# Antibody variants against a PIN domain-containing protein

The target was a PIN domain-containing protein.

Target sequence: MNEERYLLDNNALSHLTAPQRSSTFFYDRCHLPSEIVYEAQGYPDANEFKNVEYPTTSRVLSHLSAVMATVPADDISLVNLYSNKGAADPMLIACALDGMEEAASHLWGPTWVVVSNDHAVRAKATELGVESCTREEFLAKTKDQWK

Starting Fv, with heavy chain (HC) and light chain (LC) each numbered sequentially: VH: EVQLVESGGGLVQPGGSLRLSCAASGFTSIVSRDNWVRQAPGKGLEWVGEIKSEVPGGTTHYAESVKGRFTISRDDSKNSLYLQMNSLKTEDTAVYYCARIQPNEKTPFGRRLYGLPWGQGTTVTVSS VL: DIVMTQTPLSLSVTPGQPASISCKSSQSLVHSSGYTHLNWVLQKPGQSPQRLIYEVSNRFSGVPDRFSGSGSGTDFTLKISRVEAEDVGVYYCMQNLDGWTFGQGTKLEIK

In silico complex, binder last:
Amino acid sequence: MNEERYLLDNNALSHLTAPQRSSTFFYDRCHLPSEIVYEAQGYPDANEFKNVEYPTTSRVLSHLSAVMATVPADDISLVNLYSNKGAADPMLIACALDGMEEAASHLWGPTWVVVSNDHAVRAKATELGVESCTREEFLAKTKDQWK
Amino acid sequence: EVQLVESGGGLVQPGGSLRLSCAASGFTSIVSRDNWVRQAPGKGLEWVGEIKSEVPGGTTHYAESVKGRFTISRDDSKNSLYLQMNSLKTEDTAVYYCARIQPNEKTPFGRRLYGLPWGQGTTVTVSS
Amino acid sequence: DIVMTQTPLSLSVTPGQPASISCKSSQSLVHSSGYTHLNWVLQKPGQSPQRLIYEVSNRFSGVPDRFSGSGSGTDFTLKISRVEAEDVGVYYCMQNLDGWTFGQGTKLEIK
């Protein structure tokens, strides 16, 4: 059984089929930050995305602040994504850090994996000890789990 | 593979101060929780307090018996944890251990285990 | 503050026989996430404490399967199915829901 939990950006979500998005695997193992749920209102099954929302709590926002504090003022790669697309990309990392903090309080938990093709997102995840992969790696790893 | 080594213990008079260190060897996690635990001679274990890693804000939480007198800090660049003890009392006499909760190994199916290694302890004696 | 109460405080066991240690908390250790924050720690003679069981019943790596934990809510038990000489030491239950609190400890000795 796969105990990893995946935080998906818009690009990763858009490459899932409707059967994949209605699967038990999607419900149990995939998660969307609140900004992605909001941005996905155009999907025919958008109402179901609340079931996989990673909620934006005060603790998540504290992690977001910590993530942004590590971004040099002259580094526009991650900040531009944040400014141009709302908070979705840095929020992926903040949600993963929140999940790691939760697991630390219980002495065990799932591994949180950020799924993004954005190099700046994956580089920041690596810097902060957050596991990440591309959409292609995610789909390859999980190909037999969508039921 | 994480090893924790406490140091800085010794003899101090009541009302004095002492600073303990805990050096970690091995990997450093961005998400961790460090704890100080003490054990008075012939007694059980007593939690002193915790500090979270800097990424979640580095917040601290103390046992009532030491609140206001003890301060926990950490330096992530040196992978080190500190306990500043002020206004020491004879009842603070104990062996002081550090203990760290941090990500350890992942199982083949993606569960993350968090280790709880303990140091070997450093002795603090508060007497006149 | 959460109070942890262990019984017995001392236990003498013939090698090969079972041992059982009870731990009671002054309030439920169930977190809103469903996790139960009850752990067991062993301190062997002359050594620092070492991890044994987390979340009621899960053994840390390297802990023999003769150790088992059970319980729910406020009442918990550690069992050793066949005590061996290496099991001698003081066993503490520990909550980590709100800070840490240890029980008084149970000293296990061989008859």

All structures and binding changes were computed predictions, not measurements.

## CDR-H3 and the LC framework around target L107

The HC I101->L mutant was predicted to be an impaired binder. In the starting design, this CDR-H3 isoleucine rested against target A104 and L107. The mutant could not be placed reliably, so its contacts were unknown. Leucine is similarly hydrophobic but branches farther from the backbone, which suggested that shape mattered here.

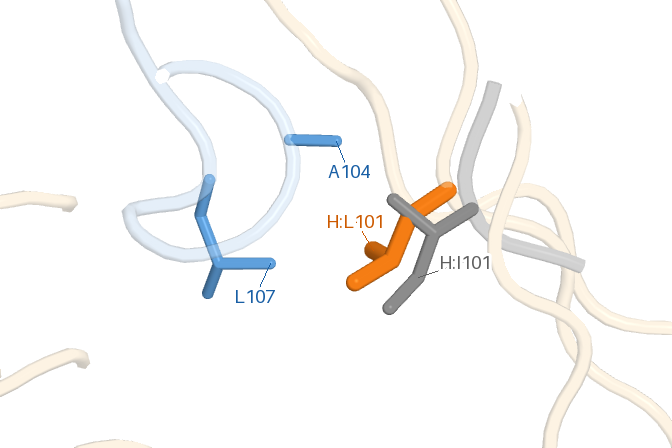
HC I101->L beside target A104 and L107, with the old side chain gray, the new one orange and target residues blue. Dashes in these pictures mark polar contacts in a single prediction; the text goes by what most predictions agree on, which may be fewer bonds.

At the same position, HC I101->R fell far below the current lead, still the starting design, in predicted binding. Again, no dependable complex emerged. A long, charged side chain probably suited the nonpolar patch of target A104 and L107 even less than leucine did.

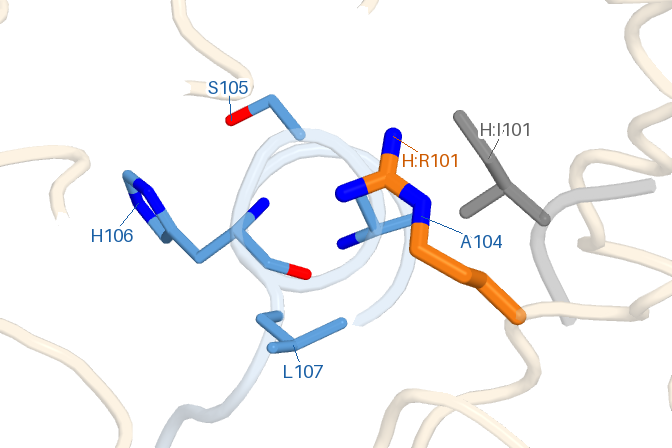
HC I101->R with target A104, S105, H106 and L107.

HC Y114->E made predicted binding weaker. This CDR-H3 tyrosine lay against target A103, A104 and L107, hydrogen-bonded to the backbone of target M100, and paired its main chain with that of L107. The mutant's placement was uncertain, but glutamate lacks both the ring and the hydroxyl donor, a plausible reason for the loss.

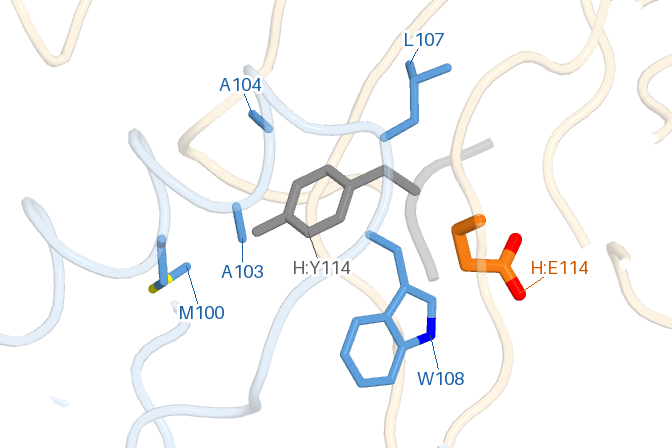
HC Y114->E with target M100, A103, A104, L107 and W108.

The framework substitution LC Y54->R gave a greatly improved binder in the predictions. Tyrosine and arginine both lay against target L107 and W108, so these contacts did not explain the gain. Arginine can rest on an aromatic ring while still donating hydrogen bonds, and later models showed it bonding to the target L107 backbone, which may have contributed. This mutant became the current lead.

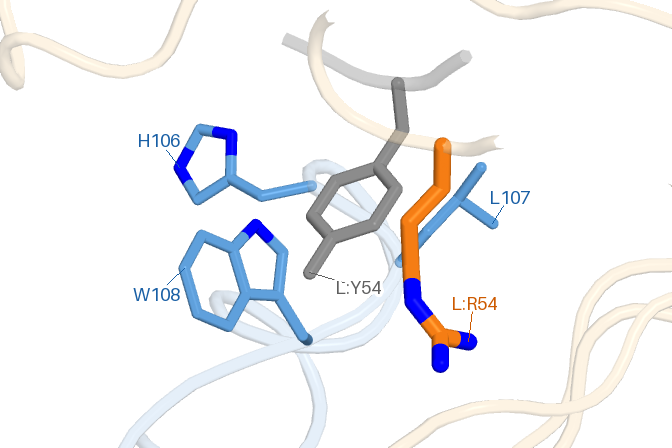
LC Y54->R beside target H106, L107 and W108.

## CDR-H3 near target E131, and CDR-H2

HC R112->Q outperformed the current lead in modelled binding. Arginine had formed a main-chain hydrogen bond with target G109 and a salt bridge with target E131, and glutamine kept only the former. The salt bridge was apparently dispensable, perhaps because it did not repay the cost of ordering and desolvating a long, charged side chain. The substitution was carried forward alongside LC Y54->R.

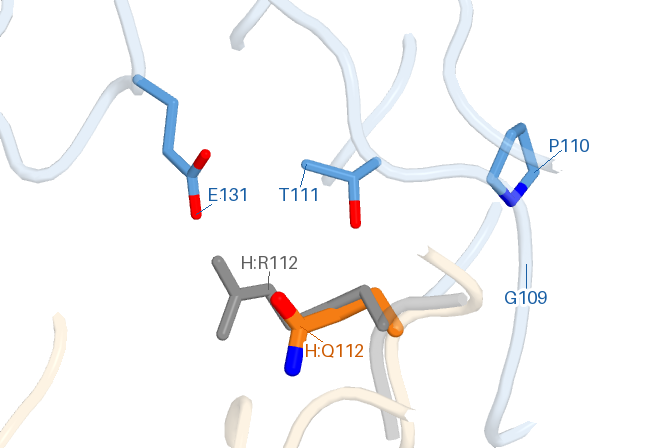
HC R112->Q with target G109, P110, T111 and E131.

HC P56->T, in CDR-H2, left predicted binding about the same. Proline touched target H63 and E101, whereas threonine touched only H63, and neighbouring HC V55 exchanged its contact with target A66 for one with L97. This part of the interface seemed to tolerate a small rearrangement. The current lead kept its proline.

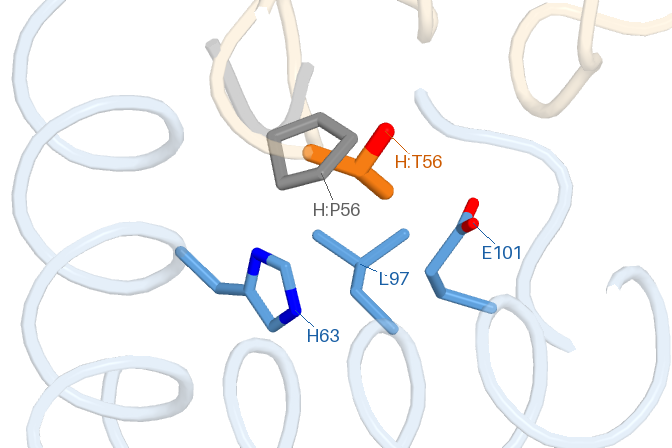
HC P56->T near target H63, L97 and E101.

The HC K106->Y mutant was computed to be a severely impaired binder. The lysine had leaned on target T111 and formed a salt bridge with target E131. No trustworthy arrangement was obtained with tyrosine. A neutral ring cannot replace a charge pair, so this bridge to E131 may have mattered more than the one from HC position 112.

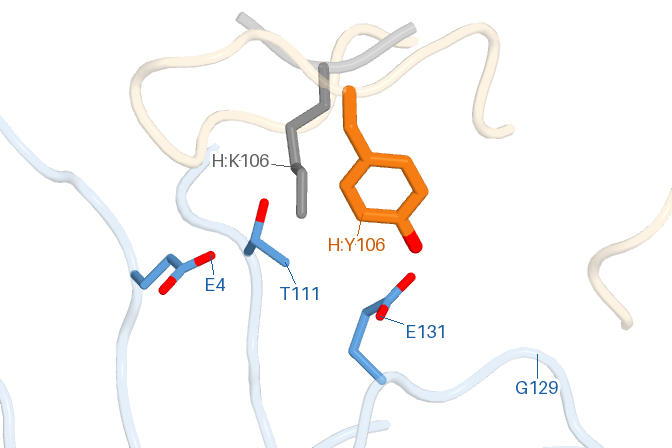
HC K106->Y with target E4, T111, G129 and E131.

## CDR-H3 and CDR-L1 along target M100 to W108

HC Y114->N trailed the current lead by a wide margin in predicted binding. Asparagine still touched target L107 and bonded to the A103 backbone, but lost tyrosine's hydrogen bonds to M100 and L107 and its packing against A103 and A104. The binder shifted, bringing LC N96 against target L107 while separating HC K52, P56 and K106 from target E101, H63 and T111, respectively. The tyrosine thus appeared to help position the whole Fv.

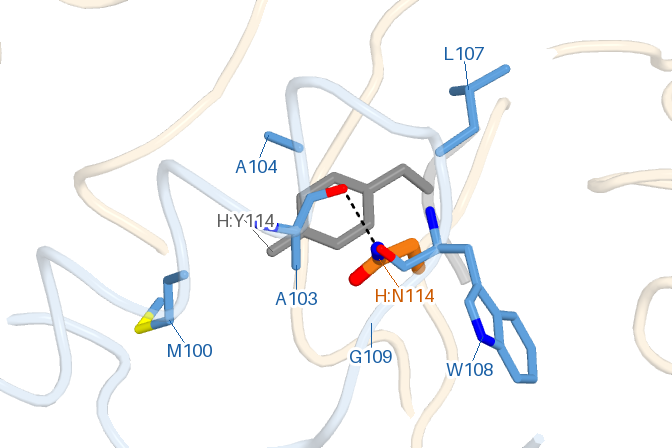
HC Y114->N among target M100, A103, A104, L107, W108 and G109.

HC P103->L made modelled binding far weaker. Proline had only grazed target M100, leucine held no consistent target contact, and HC Q112 gained a contact with target T111. These small changes did not account for the result. Proline restricts the backbone, so its role may have been to hold CDR-H3 in shape.

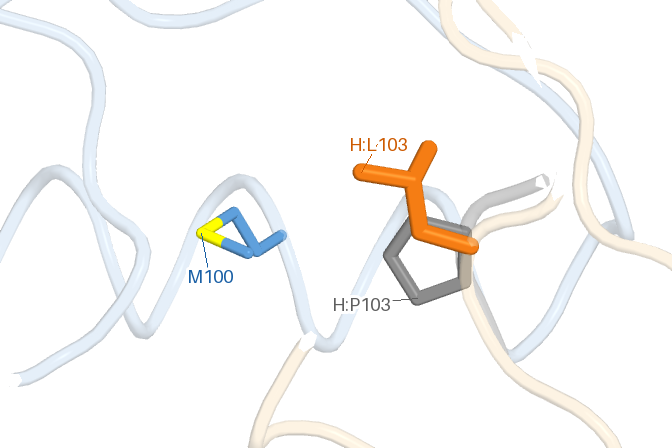
HC P103->L near target M100.

For HC L113->W, the prediction was a much poorer binder. Leucine sat against target W108, whereas the larger tryptophan merely brushed L107 and W108. HC P56 also lost touch with target H63 and E101, and LC R54 lost its hydrogen bond to the target L107 backbone. The indole was probably too bulky to fit without disturbing other contacts.

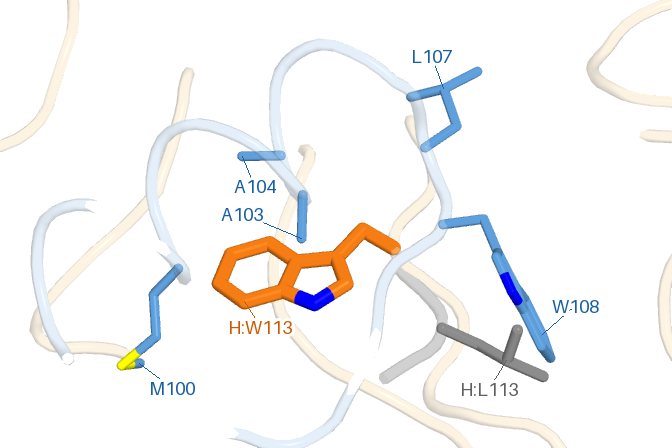
HC L113->W with target M100, A103, A104, L107 and W108, the old binder superimposed on the new pose.

LC Y35->T, in CDR-L1, underperformed the current lead in computed binding. Tyrosine spanned target H106 and W108, while threonine touched and hydrogen-bonded to H106 alone. LC H37 gained a bond to the target S105 backbone, but LC R54 lost its bond to the target L107 backbone and its contact with W108. The added polar contacts apparently did not make up for poorer coverage of the tryptophan.

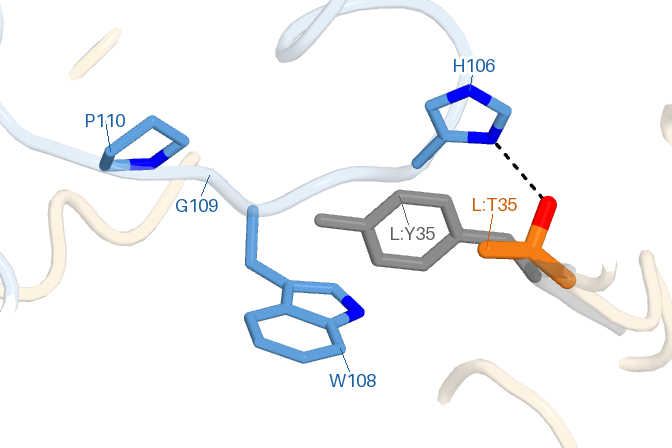
LC Y35->T beside target H106, W108, G109 and P110.

## CDR-H3 from the target L107 region to the N-terminus

HC Q112->Y weakened predicted binding sharply. Tyrosine preserved the main-chain bond to target G109 and added packing against T111 and a hydrogen bond to E131. Elsewhere, LC E55 lost its hydrogen bond to target W108. The ring may have strained the surrounding fit, but the contacts did not clearly explain so large a drop.

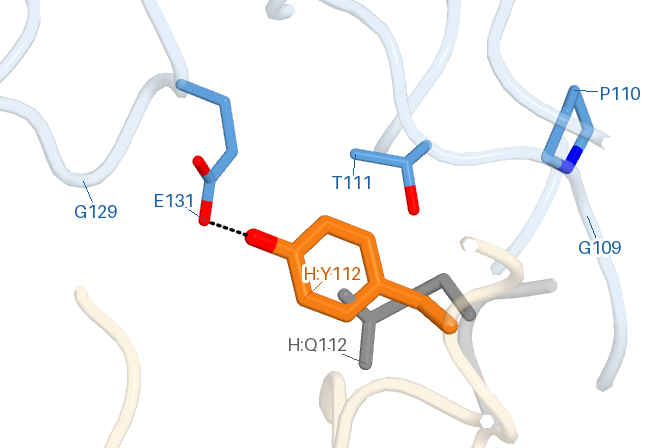
HC Q112->Y with target G109, P110, T111, G129 and E131.

The HC Y114->F mutant was predicted to be a greatly impaired binder. Phenylalanine removed only the hydroxyl, yet the complex could no longer be modelled with confidence. This pointed to the hydrogen bond with the target M100 backbone. Taken with the glutamate and asparagine mutants, it suggested that the site needed a donor held at the full reach of an aromatic ring.

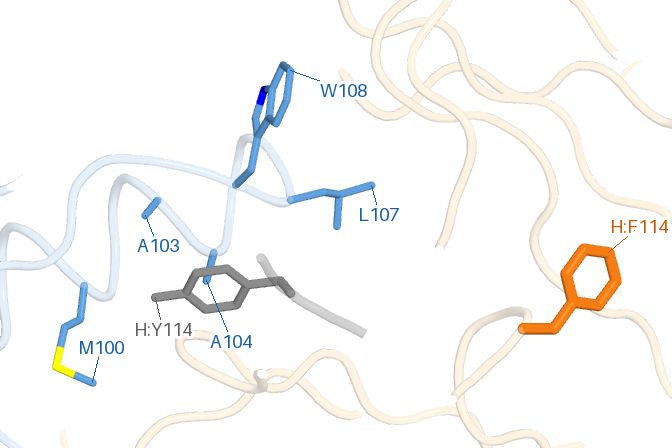
HC Y114->F superimposed on the earlier design's pose, with target M100, A103, A104, L107 and W108.

HC Q112->G stood far behind the current lead in modelled binding. Glycine lost the main-chain bond to target G109 and made only glancing contact with N2 and T111. The binder moved, so that HC V55 met target H63 and HC P103 met target M100, while HC K52, P56 and K106 parted from target E101, H63 and T111, respectively. Glycine's flexibility probably loosened the backbone pairing that arginine, glutamine and tyrosine had all maintained.

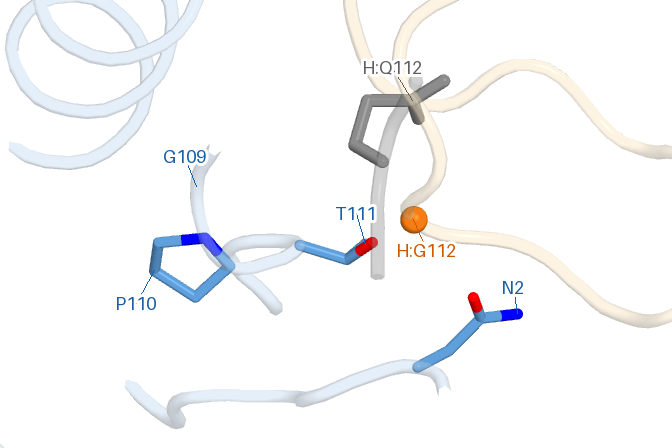
HC Q112->G with target N2, G109, P110 and T111.

HC K106->L made computed binding much weaker. Lysine's contacts with target T111 and E131 disappeared, and leucine found no stable partner. The binder settled differently, breaking the backbone bonds from HC F109 to target E3 and from HC G110 to target T111. New contacts from HC V31, V55 and P103 to target L97, H63 and M100, respectively, did not appear to compensate. As with tyrosine, the likely cause was the loss of positive charge beside an acidic surface.

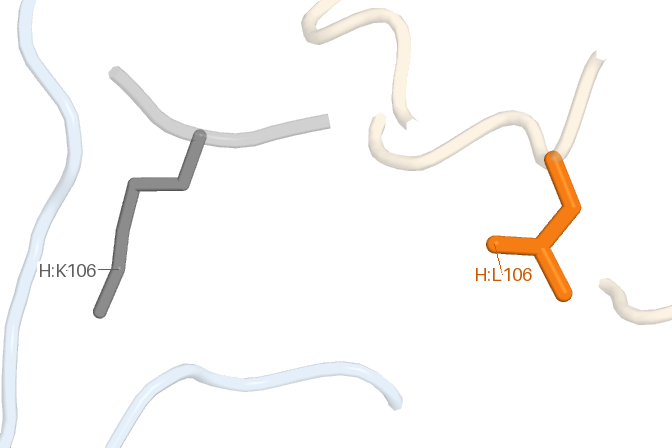
HC K106->L with the old binder superimposed on the new pose and no target residue near enough to draw.

The HC F109->N mutant emerged as an improved binder in the predictions. Phenylalanine had rested on target M1 and shared a main-chain hydrogen bond with target E3. Asparagine kept that bond, packed against E3 and added a hydrogen bond to the M1 backbone. A small amide seemed to suit the polar backbone of the target's N-terminus better than a hydrophobic ring. This mutant became the current lead.

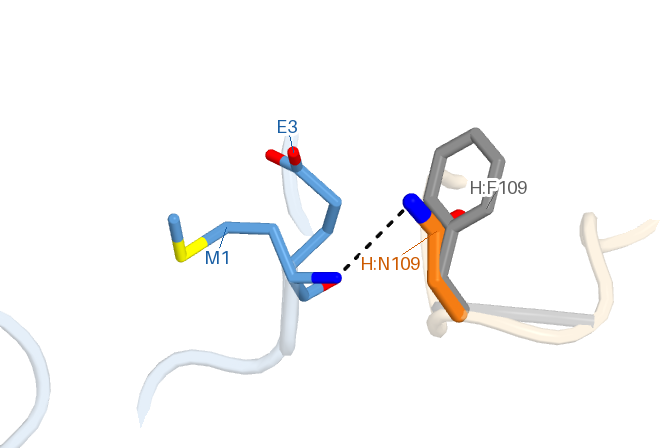
HC F109->N beside target M1 and E3.

HC Q112->Y, now combined with HC N109, fell short of the current lead in predicted binding. Tyrosine again kept the bond to target G109 and added contacts with T111 and E131. HC R33 gained a contact with target A104, but HC N109 lost its bond to the target M1 backbone. In both backgrounds, tyrosine's local gains came with a lost hydrogen bond elsewhere, suggesting that the ring was hard to accommodate.

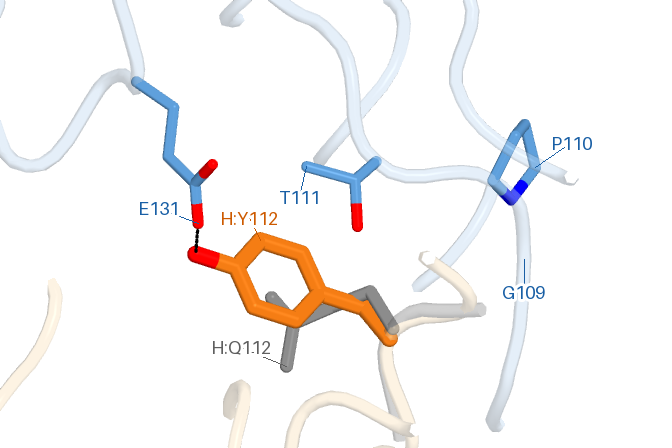
HC Q112->Y with target G109, P110, T111 and E131.

## The interface as a whole

The best design combined LC Y54->R, HC R112->Q and HC F109->N. It was predicted to bind far better than the starting design, and its interface was modelled with confidence.

Final sequence: VH: EVQLVESGGGLVQPGGSLRLSCAASGFTSIVSRDNWVRQAPGKGLEWVGEIKSEVPGGTTHYAESVKGRFTISRDDSKNSLYLQMNSLKTEDTAVYYCARIQPNEKTPNGRQLYGLPWGQGTTVTVSS VL: DIVMTQTPLSLSVTPGQPASISCKSSQSLVHSSGYTHLNWVLQKPGQSPQRLIREVSNRFSGVPDRFSGSGSGTDFTLKISRVEAEDVGVYYCMQNLDGWTFGQGTKLEIK

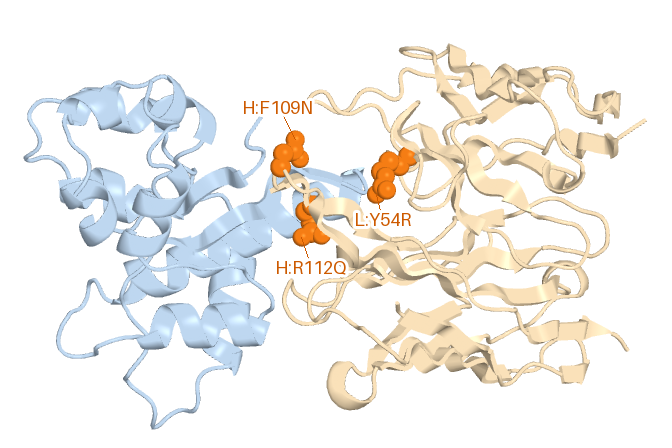
The final complex, with the target pale blue, the binder pale orange and side chains that differ from the start as orange spheres.

The predictions favoured a binder that enclosed target M100 to W108 with closely fitting side chains. These were isoleucine at HC 101 against target A104 and L107, leucine at HC 113 against target W108, and tyrosine at HC 114 with its hydroxyl on the target M100 backbone. On the LC, they favoured tyrosine at 35 across target H106 and W108, and arginine at 54 against target L107 and W108.

CDR-H3 also paired its backbone with target E3, G109 and T111. In this loop the predictions preferred proline at HC 103, a positively charged lysine at HC 106 facing target E4 and E131, and neutral amides at HC 109 (asparagine) and HC 112 (glutamine). In CDR-H2, HC 56 accepted either proline or threonine.

The predictions disfavoured removing the charge at HC 106 or the hydroxyl at HC 114, reshaping or charging HC 101, shortening LC 35, placing large rings at HC 112 or 113, and substitutions likely to loosen CDR-H3. Extra contacts at one position did not ensure better predicted binding, particularly when established ones were lost elsewhere.